A protein surface built from β-strands poses an awkward chemical problem: its oily side chains lie among charged and polar groups, and a binder must cover the former without stranding the latter away from water. The target here, a lamin tail domain-containing protein from Bacteroidota, presented such a mixture, with tryptophans, valines and leucine alongside lysines and arginine.

The target sequence: MSLTLHSVTNASTPAAEGVWLRASTAVNAKGYAVIDRTFNGDGTPSNEFRHIYLFPDVVIGKDEWIRLVTGTGTYQKAKPDKNGQVVHLFYWGSGTCVWNDKGGDTAALIQYTTVNTKPVPTEPK

The starting design, an 84-residue minibinder: VKKKKPKEGWPSLAKEYKKLSIEEALVLLLAMAEPVAMTEPEAKEYANEQIKLLEKALREGPSEEEAEKLIDEAFDYLEVEIEQ

Co-folded model of the target and the binder:
């Protein structure tokens, strides 16, 4: 896969919490999403998605990182000169942590294609 | 190589780095330090120490002086550049 979920940072604040993705080849992040999967008591996946982040149209170069920060901020592309590794910072924009340690959460990276859209009516017909 | 030591408090660093807030700068530095810890064995111990300090700062909200010192040390070590 061109983009993989590398690790999850569990932290007590949204600013420090997040996930790391790694690009093995150049890839556009659009069409990927990070989701919070929950599980039923029997271990089967739940159909309840509590949180989803859809990446925007940004090209991620080969061997570059994505840091998806839970908190708020503005997209940045940064490179430390010492190690030479490029990081793309994306922000979920949540005021609270997504990855709680109290049970059952699994972070998943999914790839999707939107088939079509319809606007939701503001009032019932 | 330019030193990143402002004459005044935190807002001077933000101006030099496209007006990052203290929180934004700490998040950026944390994001720069973690790949070092994950991929550079010779720098791993130092990177992990910086990660702990940055996470504590984000959790507790450091004084302006504490933030400035931490940011200066991390910028000097990581030599971070920001592209917009």

All structures and binding outcomes here were computed, not measured. Each trial mutated the running best and was compared with it. Residues belong to the binder unless identified as the target's.

## Trial 1: Leu28 and Tyr77

With p.Leu28Ile + p.Tyr77Phe in place, predicted binding stayed about level. In helix 2, Leu28 had grazed target Ala78 and Leu89, whereas isoleucine leaned against target Gln76. Neither ring at position 77 in helix 4 made lasting contact, and Glu83 lost its salt bridge to target Lys77. The starting design remained the running best.

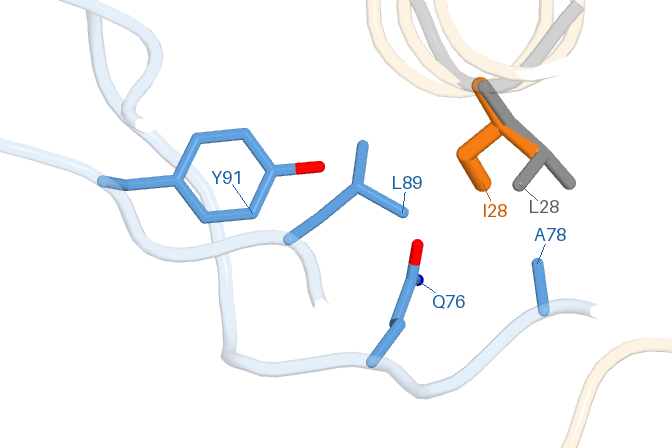
The p.Leu28Ile site, with the old side chain gray, the new one orange, and target Gln76, Ala78, Leu89 and Tyr91 blue. Here and below, any dashes link polar atoms that lie close in one sampled model; the text follows the consensus of the predictions, so the two can differ.

## Trial 2: Glu23 and Glu34

In this model, p.Glu23Phe + p.Glu34Met appeared to leave the binder far worse at binding the target. These helix 2 glutamates had rested against target Ala15 and Trp20, respectively. With hydrophobic replacements, the binder could not be placed reliably. Losing a negative charge near target Arg67 may have mattered, but neither mutation could be singled out. Both were dropped.

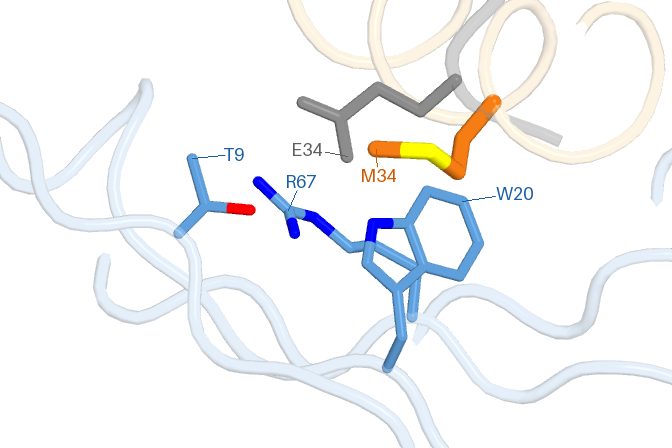
The p.Glu34Met site with target Thr9, Trp20 and Arg67.

## Trial 3: Leu58 and Ile82

With p.Leu58Phe + p.Ile82Asp introduced, predicted affinity fell sharply. Leu58 in helix 3 had only brushed target Thr13, and Ile82 in the binder's strand had skimmed target Gln76 and Lys77. Such light contacts did not explain why the variant lacked a credible docking position. It was discarded.

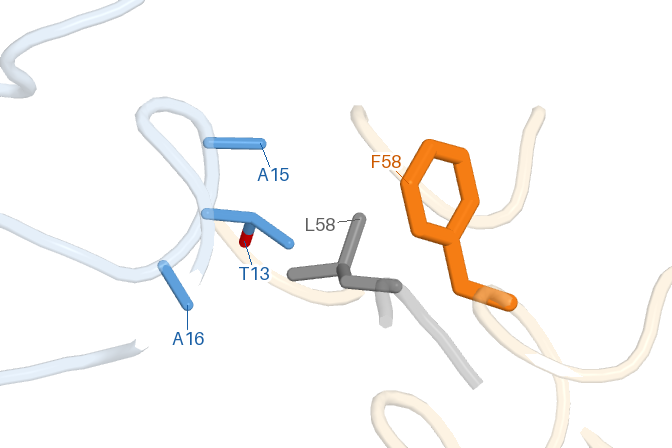
The p.Leu58Phe variant laid onto the earlier pose, with target Thr13, Ala15 and Ala16.

## Trial 4: Pro35

The binder with p.Pro35Ala was predicted to outbind the running best, and replaced it. Proline had sat against target Trp20 and Trp65; alanine met target Gln85 as the binder shifted. Leu20 reached target Gln76 and Glu24 hydrogen-bonded to the backbone of target Thr74, although the Glu83 salt bridge broke. Proline cannot donate a backbone hydrogen bond, so removing it plausibly let helix 2 settle into a better fit.

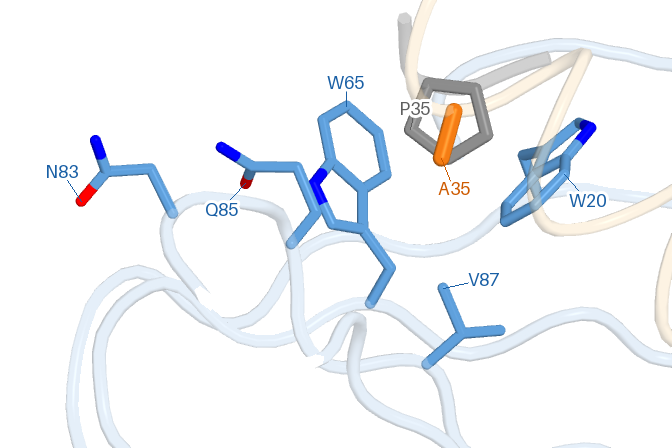
The p.Pro35Ala site with target Trp20, Trp65, Asn83, Gln85 and Val87.

## Trial 5: Met32

With p.Met32Trp in place, modelled binding fell. Methionine in helix 2 had nestled against target Ala78, Pro80 and Val87. Tryptophan kept those partners and added target Gln85, while Glu34 gained a hydrogen bond to target Thr9. Despite the extra contacts, a rigid ring may have fitted less comfortably than a flexible chain. Methionine stayed.

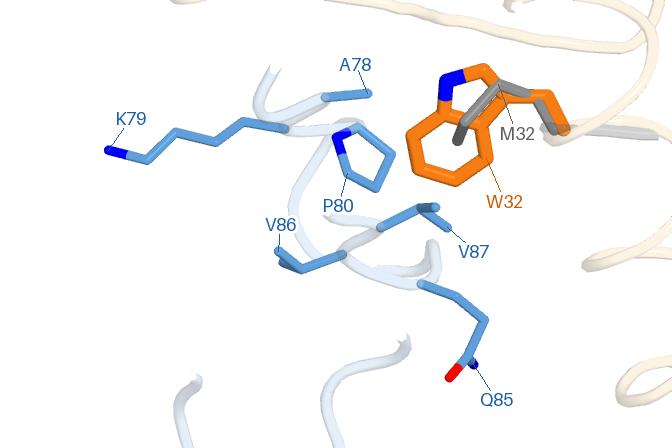
The p.Met32Trp site with target Ala78, Pro80, Gln85 and Val87.

## Trial 6: Glu23 and Glu83

In the model, p.Glu23Met + p.Glu83Arg appeared to leave the binder no better or worse at binding. Position 23 lost touch with target Ala15. Glu83 had only grazed target Lys82, whereas arginine made a backbone hydrogen bond with target Lys77 but brought positive charge close to target Lys79. Gains and repulsion may have cancelled, and the pair was not kept.

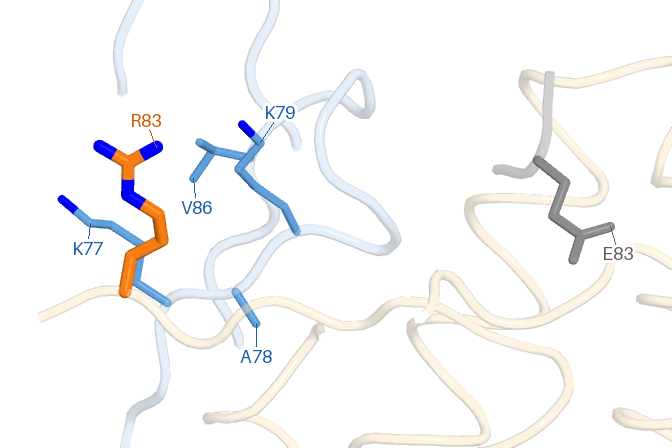
The p.Glu83Arg site with target Lys77, Ala78, Lys79 and Val86, the old binder laid onto the new pose.

## Trial 7: Leu28 and Met38

With p.Leu28Val + p.Met38Ser introduced, computed affinity held roughly steady. Valine still touched target Leu89 and exchanged target Ala78 for Gln76. Further along helix 2, serine gave up methionine's contacts with target Trp20 and Trp65. New contacts from Leu58 to target Ala16 and Ile82 to target Ala78 perhaps compensated. The running best was unchanged.

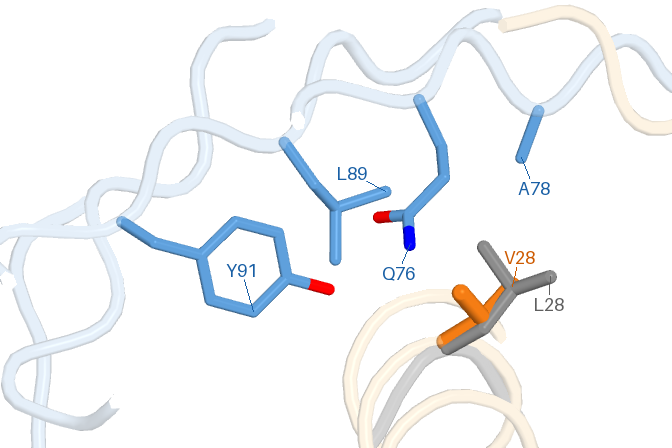
The p.Leu28Val site with target Gln76, Ala78, Leu89 and Tyr91.

## Trial 8: Leu13 and Glu49

The binder with p.Leu13Ser + p.Glu49Arg outbound the running best in the prediction, and both mutations were carried forward. Neither loop position 13 nor helix 3 position 49 engaged the target steadily, before or after, so the effect was presumably indirect. Elsewhere, Val36, Leu58 and Glu81 gained contacts with target Pro80, Ala16 and Lys79, respectively, while Glu24 lost its hydrogen bond.

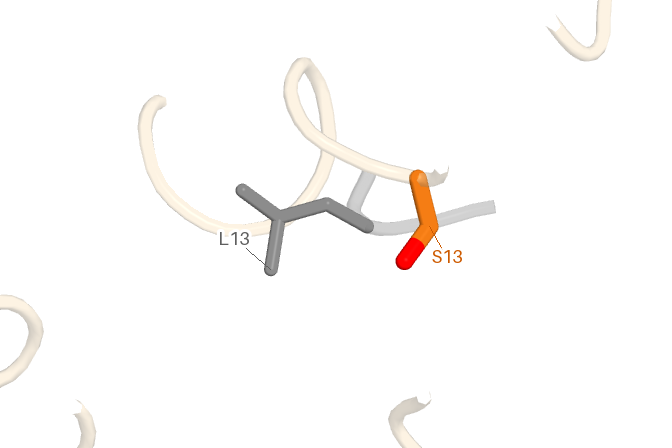
The p.Leu13Ser site, with no target residue close enough to draw.

## Trial 9: Glu34

With p.Glu34Asp in place, predicted binding dropped steeply. Glutamate had lain against target Trp20, hydrogen-bonded to it and formed a salt bridge with target Arg67. Aspartate, one methylene shorter, kept only the salt bridge. The binder shifted, and Val27 lost target Val69 and Tyr91. Since the charge was unchanged, reach seemed to matter here. Glutamate was retained.

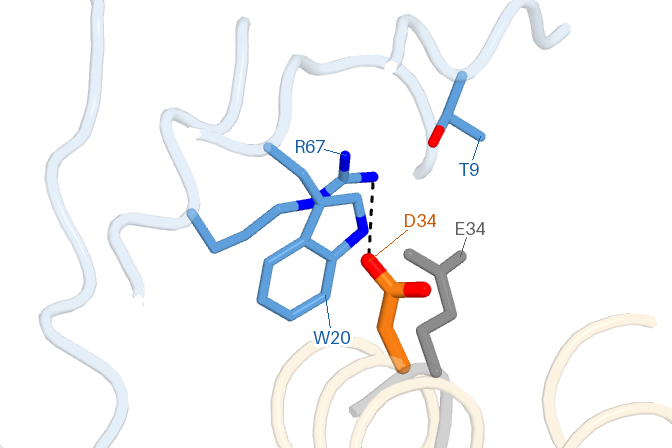
The p.Glu34Asp site with target Thr9, Trp20 and Arg67.

## Trial 10: Trp10 and Met32

In this model, p.Trp10Phe + p.Met32Gln appeared to make binding much weaker. Methionine had covered target Ala78, Lys79, Pro80 and Val87, but glutamine held none of them. The binder moved, and loop residue 10 went from skimming target Lys82 to lying across target Ala78, Lys79 and Pro80. A polar amide probably suited this largely nonpolar patch poorly, though the two effects were not separated. Neither mutation was kept.

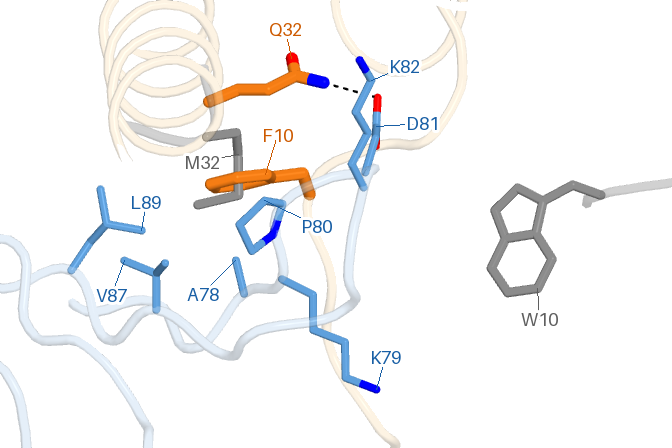
The p.Trp10Phe + p.Met32Gln sites with target Ala78, Lys79, Pro80, Lys82 and Val87.

## Trial 11: Met38 and Val80

With p.Met38Glu + p.Val80Ile introduced, expected affinity plunged. Met38 had contacted target His6, Trp20 and Trp65, while strand residue Val80 lay loosely beside target Ala78 through Asp81. No dependable complex emerged, and the pair was rejected. Serine had been tolerated at position 38 in an earlier design, so charge beside the rings seemed a likelier cause than lost packing, although Ile80 could also have contributed.

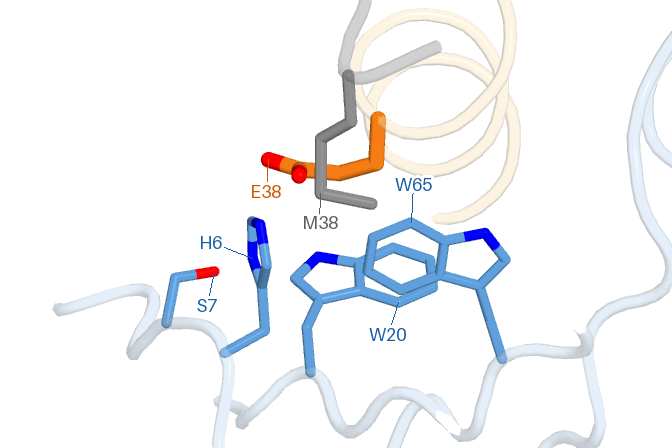
The p.Met38Glu site with target His6, Ser7, Trp20 and Trp65.

## Trial 12: Pro11 and Glu79

The binder with p.Pro11Ile + p.Glu79Gly was computed to outbind the running best, and took its place. Loop position 11 had no persistent target contact either way, and position 79 kept its backbone hydrogen bond with target Asp81. Trp10 gained target Lys77 and Ala78, although Lys7 approached the like charge of target Lys79. Replacing proline may have freed the Trp10 loop, or glycine may have eased repulsion near target Asp81.

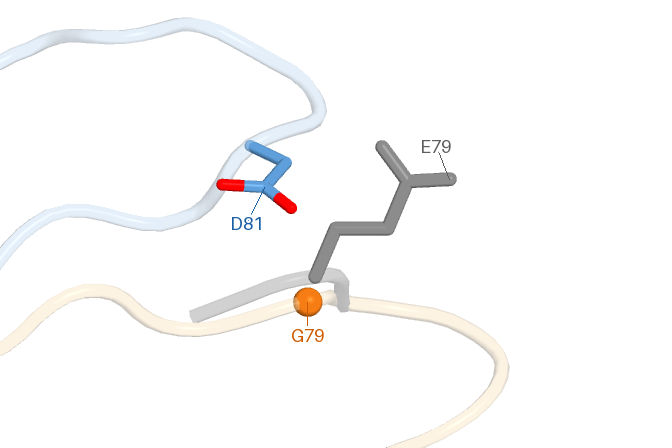
The p.Glu79Gly site with target Asp81.

## Trial 13: Val27 and Leu78

With p.Val27Tyr + p.Leu78Lys in place, modelled binding fell a long way. Val27 in helix 2 had fitted against target Ala15, Val69 and Tyr91, and Leu78 in helix 4 had shared a backbone hydrogen bond with target Asp81. The variant's placement was too uncertain to assign contacts. Tyrosine might have crowded the valine's niche, or lysine unsettled helix 4. Both were dropped.

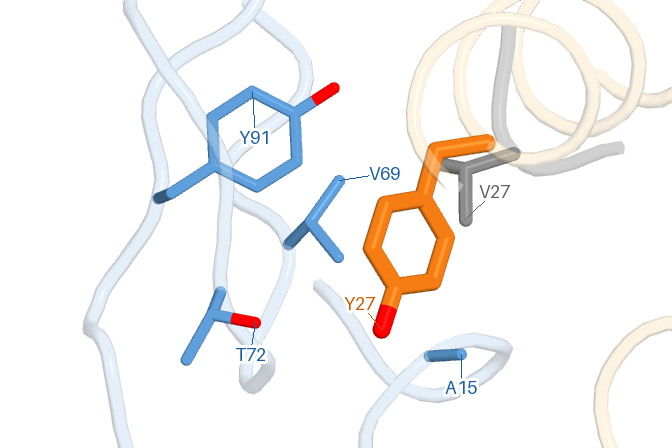
The p.Val27Tyr site with target Ala15, Val69, Thr72 and Tyr91.

## Trial 14: Thr39

In the model, p.Thr39Ser appeared to leave binding much as it was. This helix 2 threonine had touched target Trp65 and hydrogen-bonded to target Asn83; serine merely brushed target Gln85. Glu24 regained its hydrogen bond to target Thr74, possibly offsetting the loss. Threonine stayed.

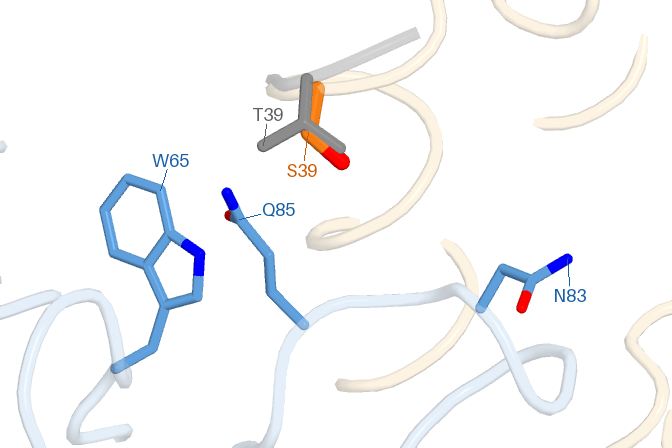
The p.Thr39Ser site with target Trp65, Asn83 and Gln85.

## Trial 15: Leu58 and Glu83

With p.Leu58Met + p.Glu83Leu introduced, predicted affinity held about steady. Methionine covered target Ala15 and Ala16 as leucine had. Leu83 gave up the salt bridge to target Lys77 but kept the backbone hydrogen bond and added target Ala78 and Val86. Meanwhile, Trp10 lost target Lys77 and Ala78, suggesting an even trade. The pair was not adopted.

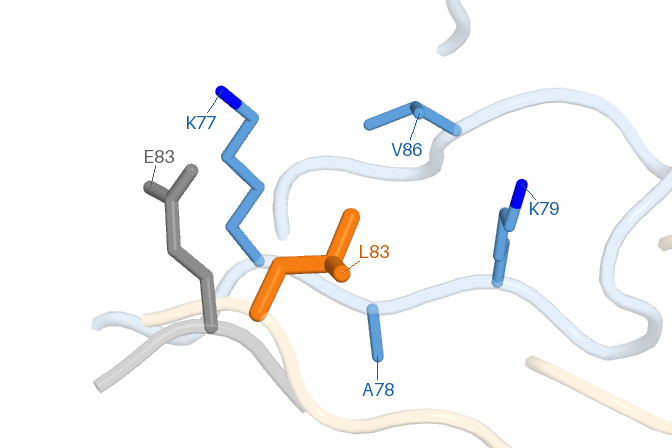
The p.Glu83Leu site with target Lys77, Ala78, Lys79 and Val86.

## Trial 16: Ala31 and Tyr77

The binder with p.Ala31Ile + p.Tyr77Phe roughly matched the running best in predicted binding. In helix 2, isoleucine kept alanine's contacts with target Trp20 and Leu89 and added target Arg67 and Val69, while Leu58 lost target Ala16. Position 77 rested against target Lys82 with or without its hydroxyl. The extra bulk at position 31 seemed tolerable, but neither mutation was carried forward.

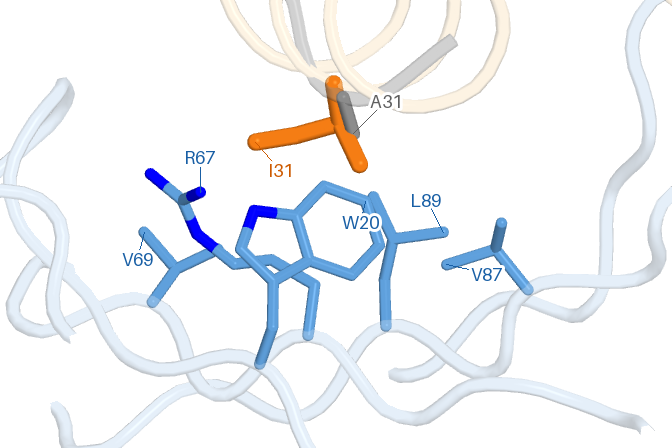
The p.Ala31Ile site with target Trp20, Arg67, Val69, Val87 and Leu89.

## What this target wants

The overall best design came from trial 12 and carried p.Pro11Ile + p.Leu13Ser + p.Pro35Ala + p.Glu49Arg + p.Glu79Gly. It was predicted to bind far better than the start, through a confidently modelled interface.

Its sequence: VKKKKPKEGWISSAKEYKKLSIEEALVLLLAMAEAVAMTEPEAKEYANRQIKLLEKALREGPSEEEAEKLIDEAFDYLGVEIEQ

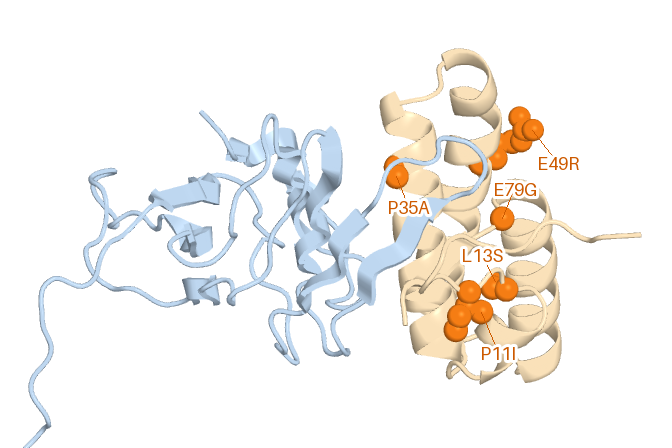
The final complex, with the target pale blue, the binder pale orange and side chains that differ from the start as orange spheres.

The predictions favor a helix with a mostly nonpolar face: compact Val27 against target Ala15, Val69 and Tyr91, and flexible Met32 against target Ala78, Pro80 and Val87. They favor glutamate at position 34, long enough to engage both target Trp20 and Arg67, and alanine over proline at 35. Positions 28, 31 and 39 appear to accept modest changes in size or shape.

Beside that helix, the models favor backbone hydrogen bonds from binder positions 78, 79, 81 and 83 to target Asp81, Lys79 and Lys77, with Trp10 lying alongside. Position 83 can make its bond with an acidic, basic or nonpolar side chain.

The clearest things to avoid, by these predictions, are a shorter acid at position 34, a bulky ring at 32 and proline at 35. Paired mutations also cast suspicion on a polar residue at 32, a large aromatic at 27 and negative charge at 38 or 82.